# Side-chain preferences of a minibinder against the flagellar secretion chaperone FliS

Target, bacterial FliS: MFGGFGNRAAAYAKVSVETGVNTADPHKLILMLFDGALLQVRTAGIAIGNQDIPGKGTAISKAIEIIINGLKVSLDMNAGGELAQRLAALYDYMSERLLYANLHNSQPALDEVAGLLATLREAWAEIRSQVQPSAA

Starting design, a 93-residue minibinder: SNNDEYEEIYKEIVELIKEALRMLAFFLGVADKFDMEELLKELDGDDLEEAAFSIYDKLVDYFRENSEDAGDPFINRIIDIVGMLLKMLIPDN

Computed backbone of the complex, before any changes:
């Protein structure tokens, strides 16, 4: 099971409780950020197939923005740790692969990033269902 | 050009924007101060950007005028991230 990952992802949810704010679950925001990035990567793939160079560039830039200024920034809200450092490096890697895809019109690089985003999204969604008793 | 694929992505974008704005309203504790489903119908119209940020601004302005938590850095970071997500989802044209 995702024992180690499950403990680390629970740190995201714990921040909301520990701040004492009147909050909806920030876990849902993380799911929406994954979904937004995936939509932009899919749009870039379609743009490459249609030889739509401006559309490709725009979609890739937006995907990078969501990954770096959404997903990576959200790690900073949970105070560091080794898991957060490894996820931050993975998000930086995704950004570098997207820049490569932009330069080389690389569908394989887009597919790699999409696969990583989808895998992380599913792990994140699974952790919520195991942690929240009413969802389990 | 595959127009069907772009139209499907656009529909998914609109639904994600609706979901993000609905989540923001609940997060800020202001969802029951608005008819959210009526507001969100504006996103089905012709100007997605104007509608999205009109709704976003209404939610945020109400929160900031009416909540003791308006200065909370964590809440304001969530507000900012949602705003960035909306901007990145909305097509440039």
């Amino acid at each position: 099971m995702f024992g180690g990952f499950g403990n680390r992802a629970a740190a995201y949810a714990k921040v909301s409780v520990e701040t004492g704010v009147n909050t909806a679950d920030p876990h849902k925001l993380i799911l929406m950020l994954f979904d937004g990035a995936l939509l932009q990567v899919r749009t870039a793939g379609i743009a490459i197939g249609n030889q739509d160079i401006p559309g490709k560039g725009t979609a890739i830039s937006k995907a990078i923005e969501i990954i770096i200024n959404g997903l990576k920034v959200s790690l900073d809200m949970n105070a560091g740790g080794e898991l957060a450092q490894r996820l931050a490096a993975l998000y930086d890697y995704m950004s570098e692969r997207l820049l490569y895809a932009n330069l080389h019109n690389s569908q394989p690089a887009l597919d790699e990033v999409a696969g990583l985003l989808a895998t992380l999204r599913e792990a994140w969604a699974e952790i919520r269902s195991q942690v929240q008793p009413s969802a389990a | 050009s595959n127009n069907d694929e772009y139209e499907e992505i656009y529909k998914e974008i609109v639904e994600l924007i609706k979901e993000a704005l609905r989540m923001l309203a609940f997060f800020l504790g202001v969802a029951d101060k608005f008819d959210m489903e009526e507001l969100l119908k504006e996103l089905d119209g012709d100007d997605l950007e104007e509608a999205a940020f009109s709704i976003y601004d209404k939610l945020v302005d109400y929160f900031r005028e009416n909540s003791e938590d308006a200065g909370d850095p964590f809440i304001n970071r969530i507000i900012d991230i949602v705003g960035m997500l909306l901007k990145m989802l909305i097509p440039d044209n």

The site was a mostly helical surface of FliS. Its nonpolar center comprised L29, M32, L33 and I66, and continued through L39 to I46. The charged target residues K28, D35, R42, K62 and E65 lay along its borders. In the starting design, binder helix 1 ran across the target from I46 to A24, while helix 4 covered the nonpolar center and the target helix bearing E65 and I66. The loop after helix 4 reached target K62.

All structures and mutational effects described here were computed predictions, and none was measured. Each step made one mutation in the working design, meaning the best-ranked binder up to that point.

## The charged edge of helix 1

With E12W, predicted affinity was much lower than for the starting design. Binder E12 had rested against target L39 and formed a salt bridge with target R42. Tryptophan kept the nonpolar contact but could not pair with the arginine, and binder I9 also lost touch with target I46. The missing charge was a likely cause, although the bulk of the ring may have contributed. The mutation was dropped.

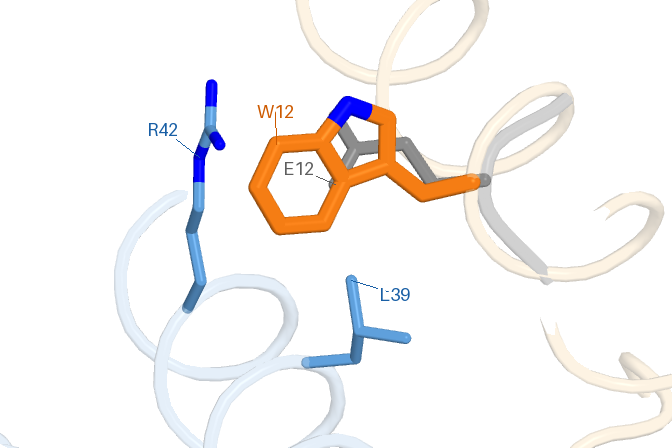
E12W beside FliS L39 and R42, with the old side chain in gray, the new one in orange and target residues in blue. Only one of the repeated predictions is pictured each time, with dashes for its possible hydrogen bonds; some don't hold up in repeat predictions, and the text doesn't count them.

E19M was predicted to impair binding. The glutamate had lain against target K28 and M32, whereas methionine reached only M32. A new contact between binder F26 and target A24 did not make up the difference. An acidic side chain probably suited the neighboring lysine better than a neutral one, and E19 was retained.

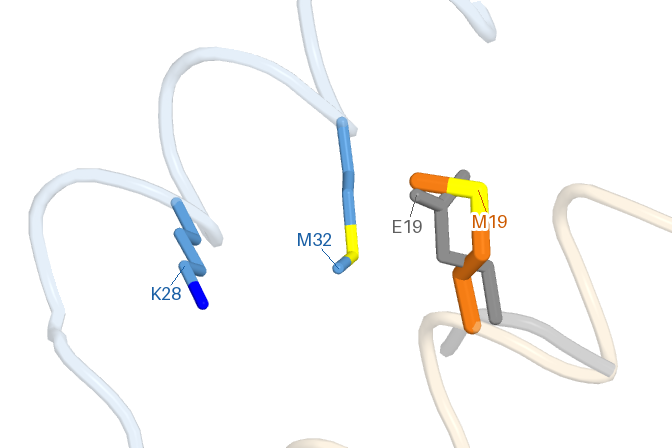
E19M with FliS K28 and M32.

## Around the nonpolar center

I81Q came out ahead in the prediction and became the working design. On helix 4, isoleucine had contacted target L29 and L33. Glutamine stayed against L29, gave up L33 and formed a hydrogen bond to the backbone of target N69. That bond appeared to outweigh the lost nonpolar contacts, which included one between binder L85 and target I66. A polar side chain can suit the edge of a hydrophobic patch when a partner is within reach.

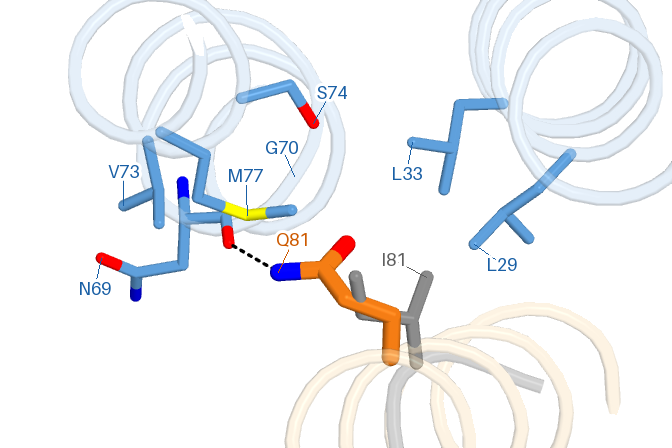
I81Q among FliS L29, L33, N69 and their neighbors.

A20F, in helix 1, gave a far poorer predicted binder and was discarded. The alanine had only grazed target M32. The variant could not be placed reliably on FliS, so there were no new contacts to interpret. One plausible reading was that the space here could not hold a rigid aromatic ring.

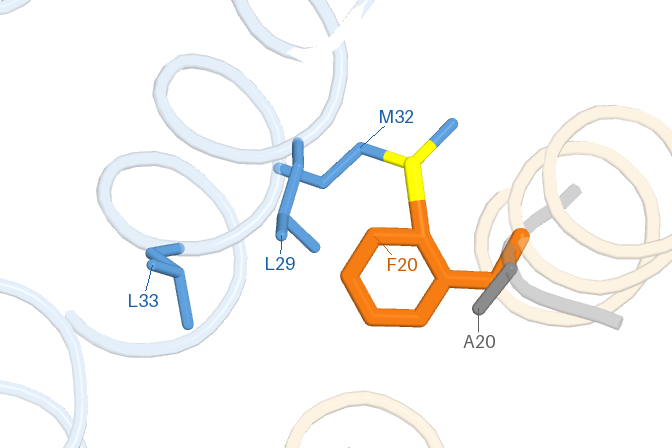
The site of A20F, near FliS L29, M32 and L33.

M23F, one helical turn farther along, was predicted to improve binding. In the working design, methionine had touched target D25, L29 and M32. Phenylalanine preserved these contacts and added target A24 and K28, while binder A20 settled against target M32. The broad ring seemed to cover this surface more fully than the flexible methionine had. The working design now carried I81Q+M23F.

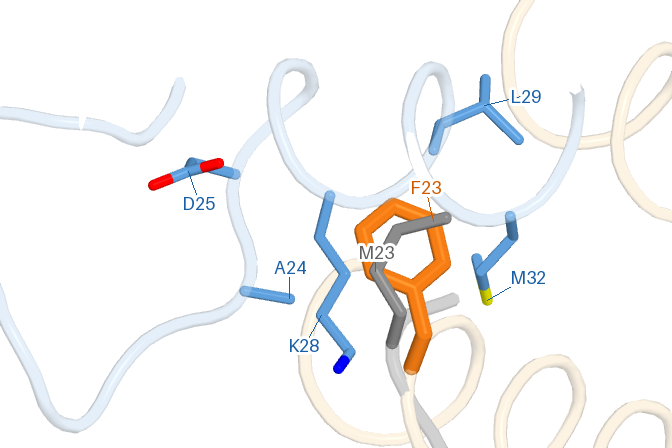
M23F with FliS A24, D25, K28, L29 and M32.

## The start of helix 1 and the end of helix 4

E5W came out behind the working design in the prediction and was not kept. Both side chains lay against target I46, so the larger one gained no new partner. Elsewhere, binder Y6 lost a hydrogen bond to target D52, and binder F23 and F74 lost contact with target D25 and Y12, respectively. These scattered changes suggested a small shift of the binder, without identifying a single cause.

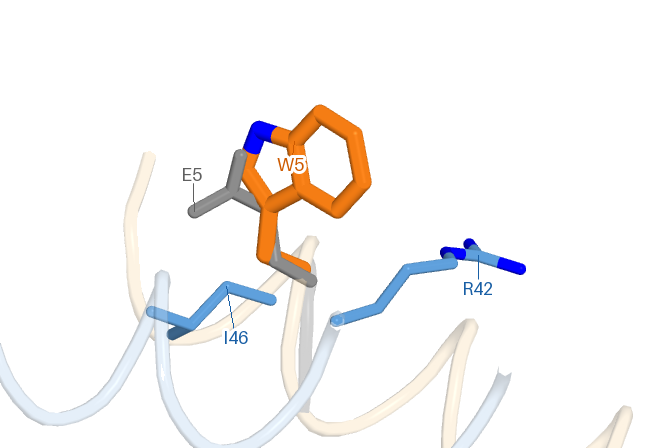
E5W near FliS R42 and I46.

M88E left predicted affinity about the same, and methionine stayed. Glutamate preserved the contacts with target K62, E65 and I66, as well as the backbone hydrogen bond to target Q40. It also brought a negative charge close to target E65. That repulsion may have been offset by the nearby lysine or by gains elsewhere, including a backbone hydrogen bond from binder K87 to target K62.

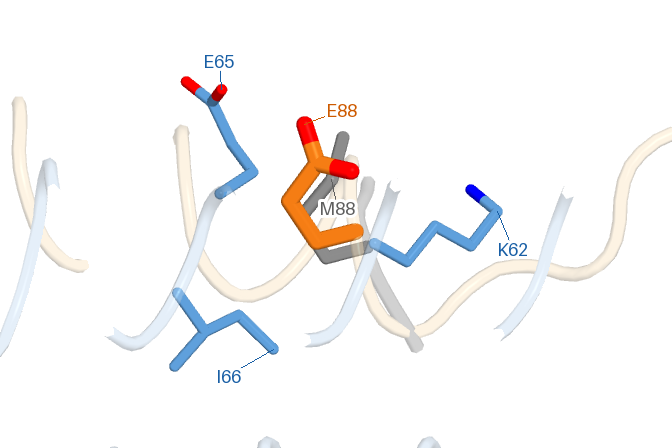
M88E alongside FliS K62, E65 and I66.

L85I was predicted to impair binding severely and was set aside. Leucine had sat against target M32 and L33 in the nonpolar center, but the variant yielded no dependable binding geometry. The two residues have the same size and similar hydrophobicity, so shape was the likely issue: isoleucine branches next to the backbone, which changes both its reach and its fit within a helix.

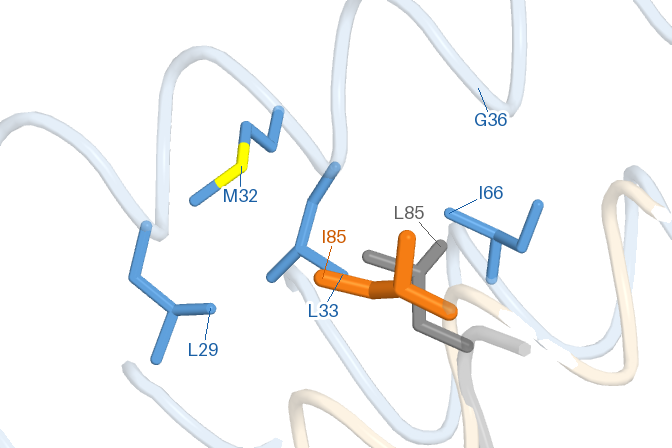
The site of L85I, with FliS L29, M32, L33, G36 and I66.

Predicted affinity was lower with M84Y, leaving the working design unchanged. Methionine had lain across target E65 and I66. Tyrosine formed hydrogen bonds to target N69 and to both the side chain and backbone of target E65, but no longer touched I66. Hydrogen bonds at a protein surface compete with water, and these may have been worth less than the nonpolar contact they replaced.

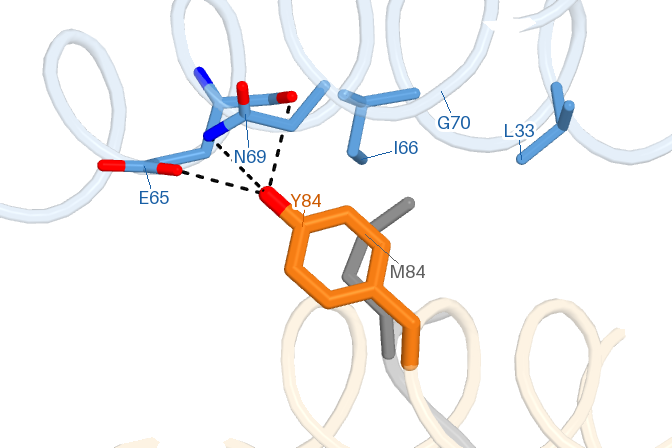
M84Y with FliS L33, E65, I66, N69 and G70.

## The face of helix 1 and the start of helix 4

F27I made no appreciable difference to predicted binding and was not adopted. Phenylalanine had only brushed target A24, and isoleucine made a fuller contact with it. Binder F74 and R77 also gained contact with target M77, but binder F23 lost target A24 and D25. The gains and losses appeared to cancel.

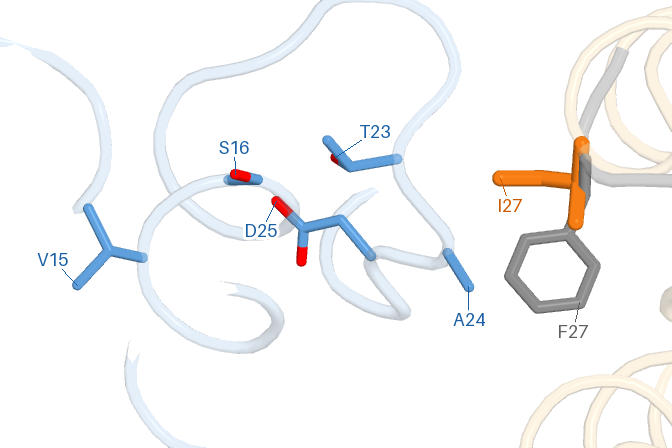
F27I near FliS V15, S16, T23, A24 and D25.

A20V came out level with the working design in the prediction, so alanine remained. Valine touched target M32, as alanine did by this stage, and binder L85 regained its contact with target I66. The position seemed to have room for a small branched side chain without benefiting from it.

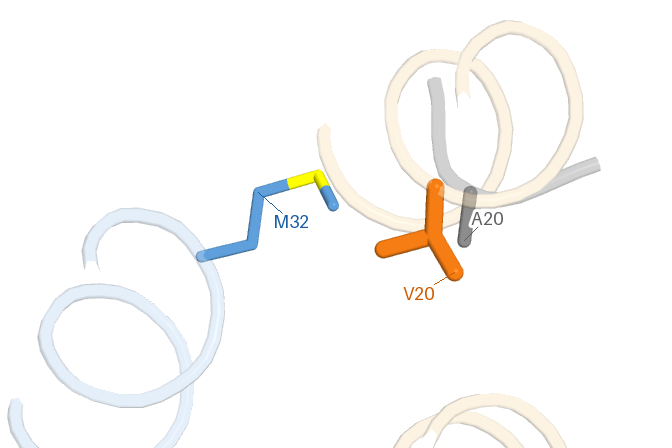
A20V next to FliS M32.

With F74V, at the start of helix 4, predicted affinity was essentially unchanged. Phenylalanine had contacted target Y12 and P26, whereas valine had no consistent partner on FliS. The ring's contacts therefore seemed to contribute little. The step offered no gain, and F74 was kept.

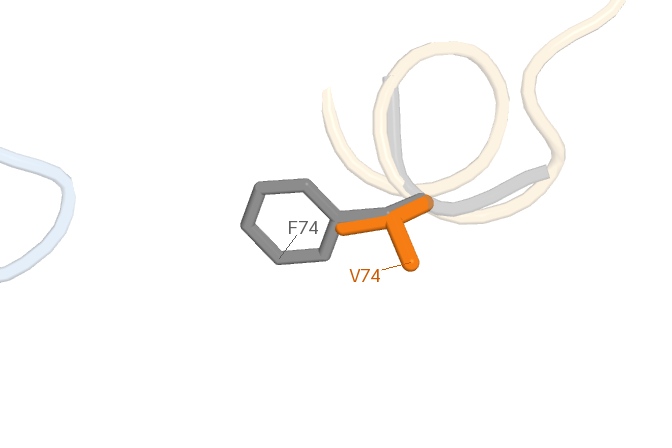
F74V, with the old binder laid onto the new pose and no target residue close enough to be drawn.

A20L gave a comparable predicted binder and was not carried forward. Leucine kept alanine's contact with target M32, and binder L85 again reached target I66, although binder E19 lost a salt bridge to target K28. Since valine and leucine were both tolerated, the A20F result may have reflected the ring's size and rigidity. That comparison was imperfect, because A20F had been tested before M23F was in place.

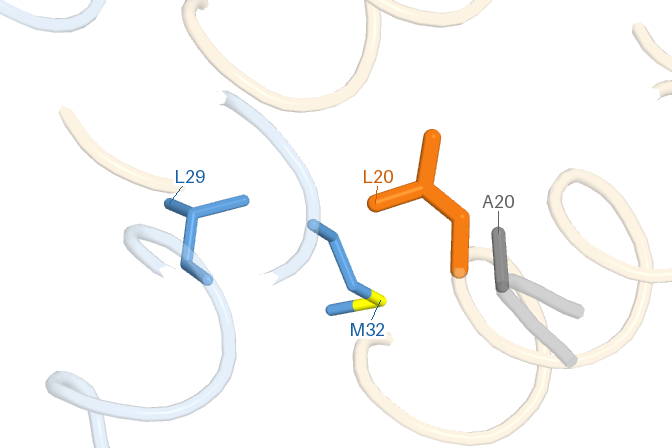
A20L with FliS L29 and M32.

I9Y fell far behind in the prediction and was rejected. Isoleucine had fitted against target R42, T43 and I46. Tyrosine instead lay against target L39 and T43 and formed hydrogen bonds to target Q40 and T43, while the bond from binder Y6 to target D52 disappeared. As at position 84, new hydrogen bonds apparently failed to compensate for the loss of a well-placed aliphatic side chain.

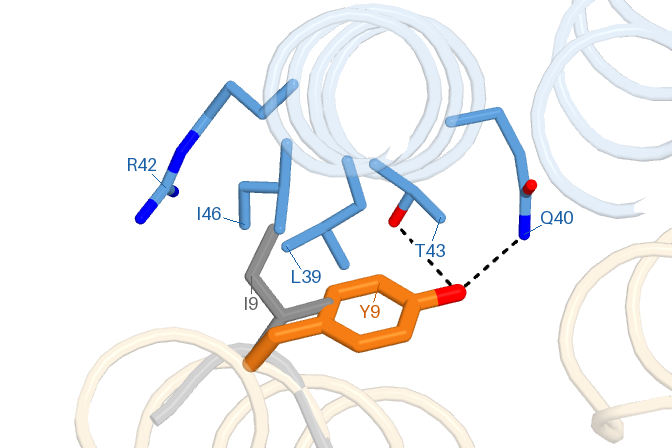
I9Y among FliS L39, Q40, R42, T43 and I46.

F74I was predicted to neither improve nor impair binding, and the working design stood. Like valine, isoleucine gave up the contacts with target Y12 and P26 and found no lasting replacement. The agreement between these variants supported the view that the interface depended little on this side chain.

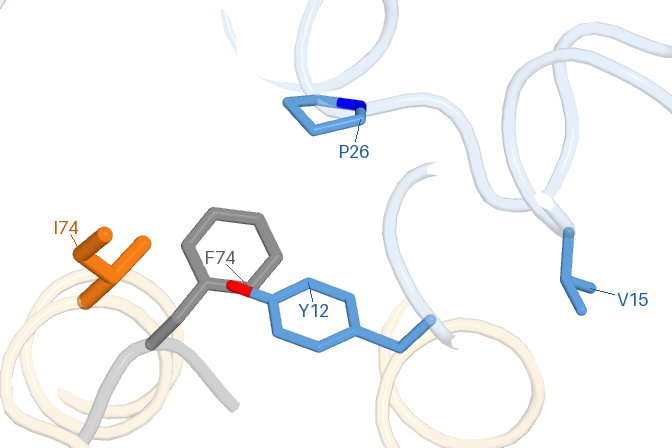
F74I near FliS Y12, V15 and P26.

L16R was a poorer predicted binder, so leucine was retained. In the middle of helix 1, it had spanned target M32, D35 and L39. Arginine formed a salt bridge with D35 but left both nonpolar residues, although binder I13 picked up a contact with target L39. Covering the hydrophobic surface probably mattered more here than pairing with the adjacent charge.

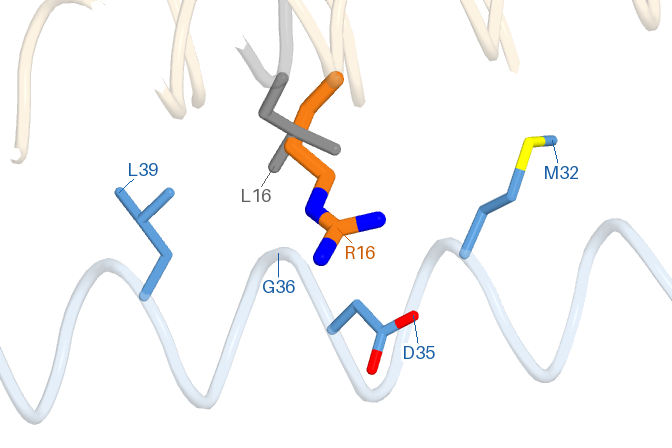
L16R with FliS M32, D35, G36 and L39.

Predicted affinity was higher with F26A, which joined the working design. Phenylalanine had made only glancing contact with target A24, and alanine made similarly faint contact with target N22 and A24. Binder I9 lost target T43 and binder F23 lost target D25, but both losses had also occurred in neutral steps. The contacts did not explain the gain, though removing a bulky, largely unused ring may have eased the fit beside the target loop.

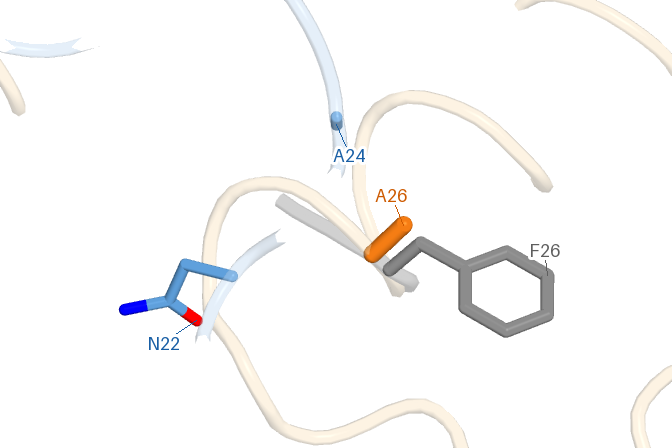
F26A beside FliS N22 and A24.

## The interface as a whole

The best design, I81Q+M23F+F26A: SNNDEYEEIYKEIVELIKEALRFLAAFLGVADKFDMEELLKELDGDDLEEAAFSIYDKLVDYFRENSEDAGDPFINRIIDQVGMLLKMLIPDN

This design was a far better predicted binder than the start, and its interface was modelled with confidence.

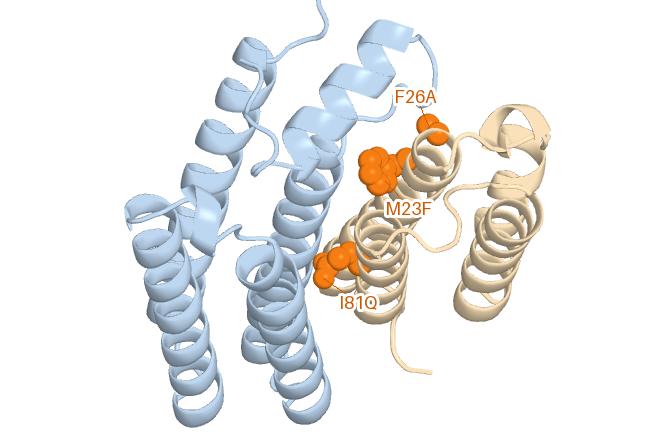
The final complex, with FliS in pale blue, the binder in pale orange and the side chains that differ from the start as orange spheres.

The predictions favored a binder that covered the nonpolar strip of FliS with closely fitting side chains. These were leucine at binder position 85 against target M32 and L33, leucine at 16 across target M32 and L39, isoleucine at 9 against target I46, and methionine at 84 against target I66. Phenylalanine was preferred at binder position 23, over target K28, L29 and M32. Along the borders, the predictions favored polar residues with specific partners: glutamates at binder positions 12 and 19 for target R42 and K28, and glutamine at 81 for the backbone of target N69.

Binder positions 27, 74 and 88 tolerated the replacements tried, position 20 accepted alanine, valine or leucine, and position 26 fared better with alanine than with phenylalanine. The predictions argued against the aromatic residues tried at binder positions 5, 9, 12, 20 and 84, against branching next to the backbone at 85, and against removing the charge at 12 or 19. They also disfavored trading nonpolar contact at 9, 16 or 84 for hydrogen bonds or a salt bridge.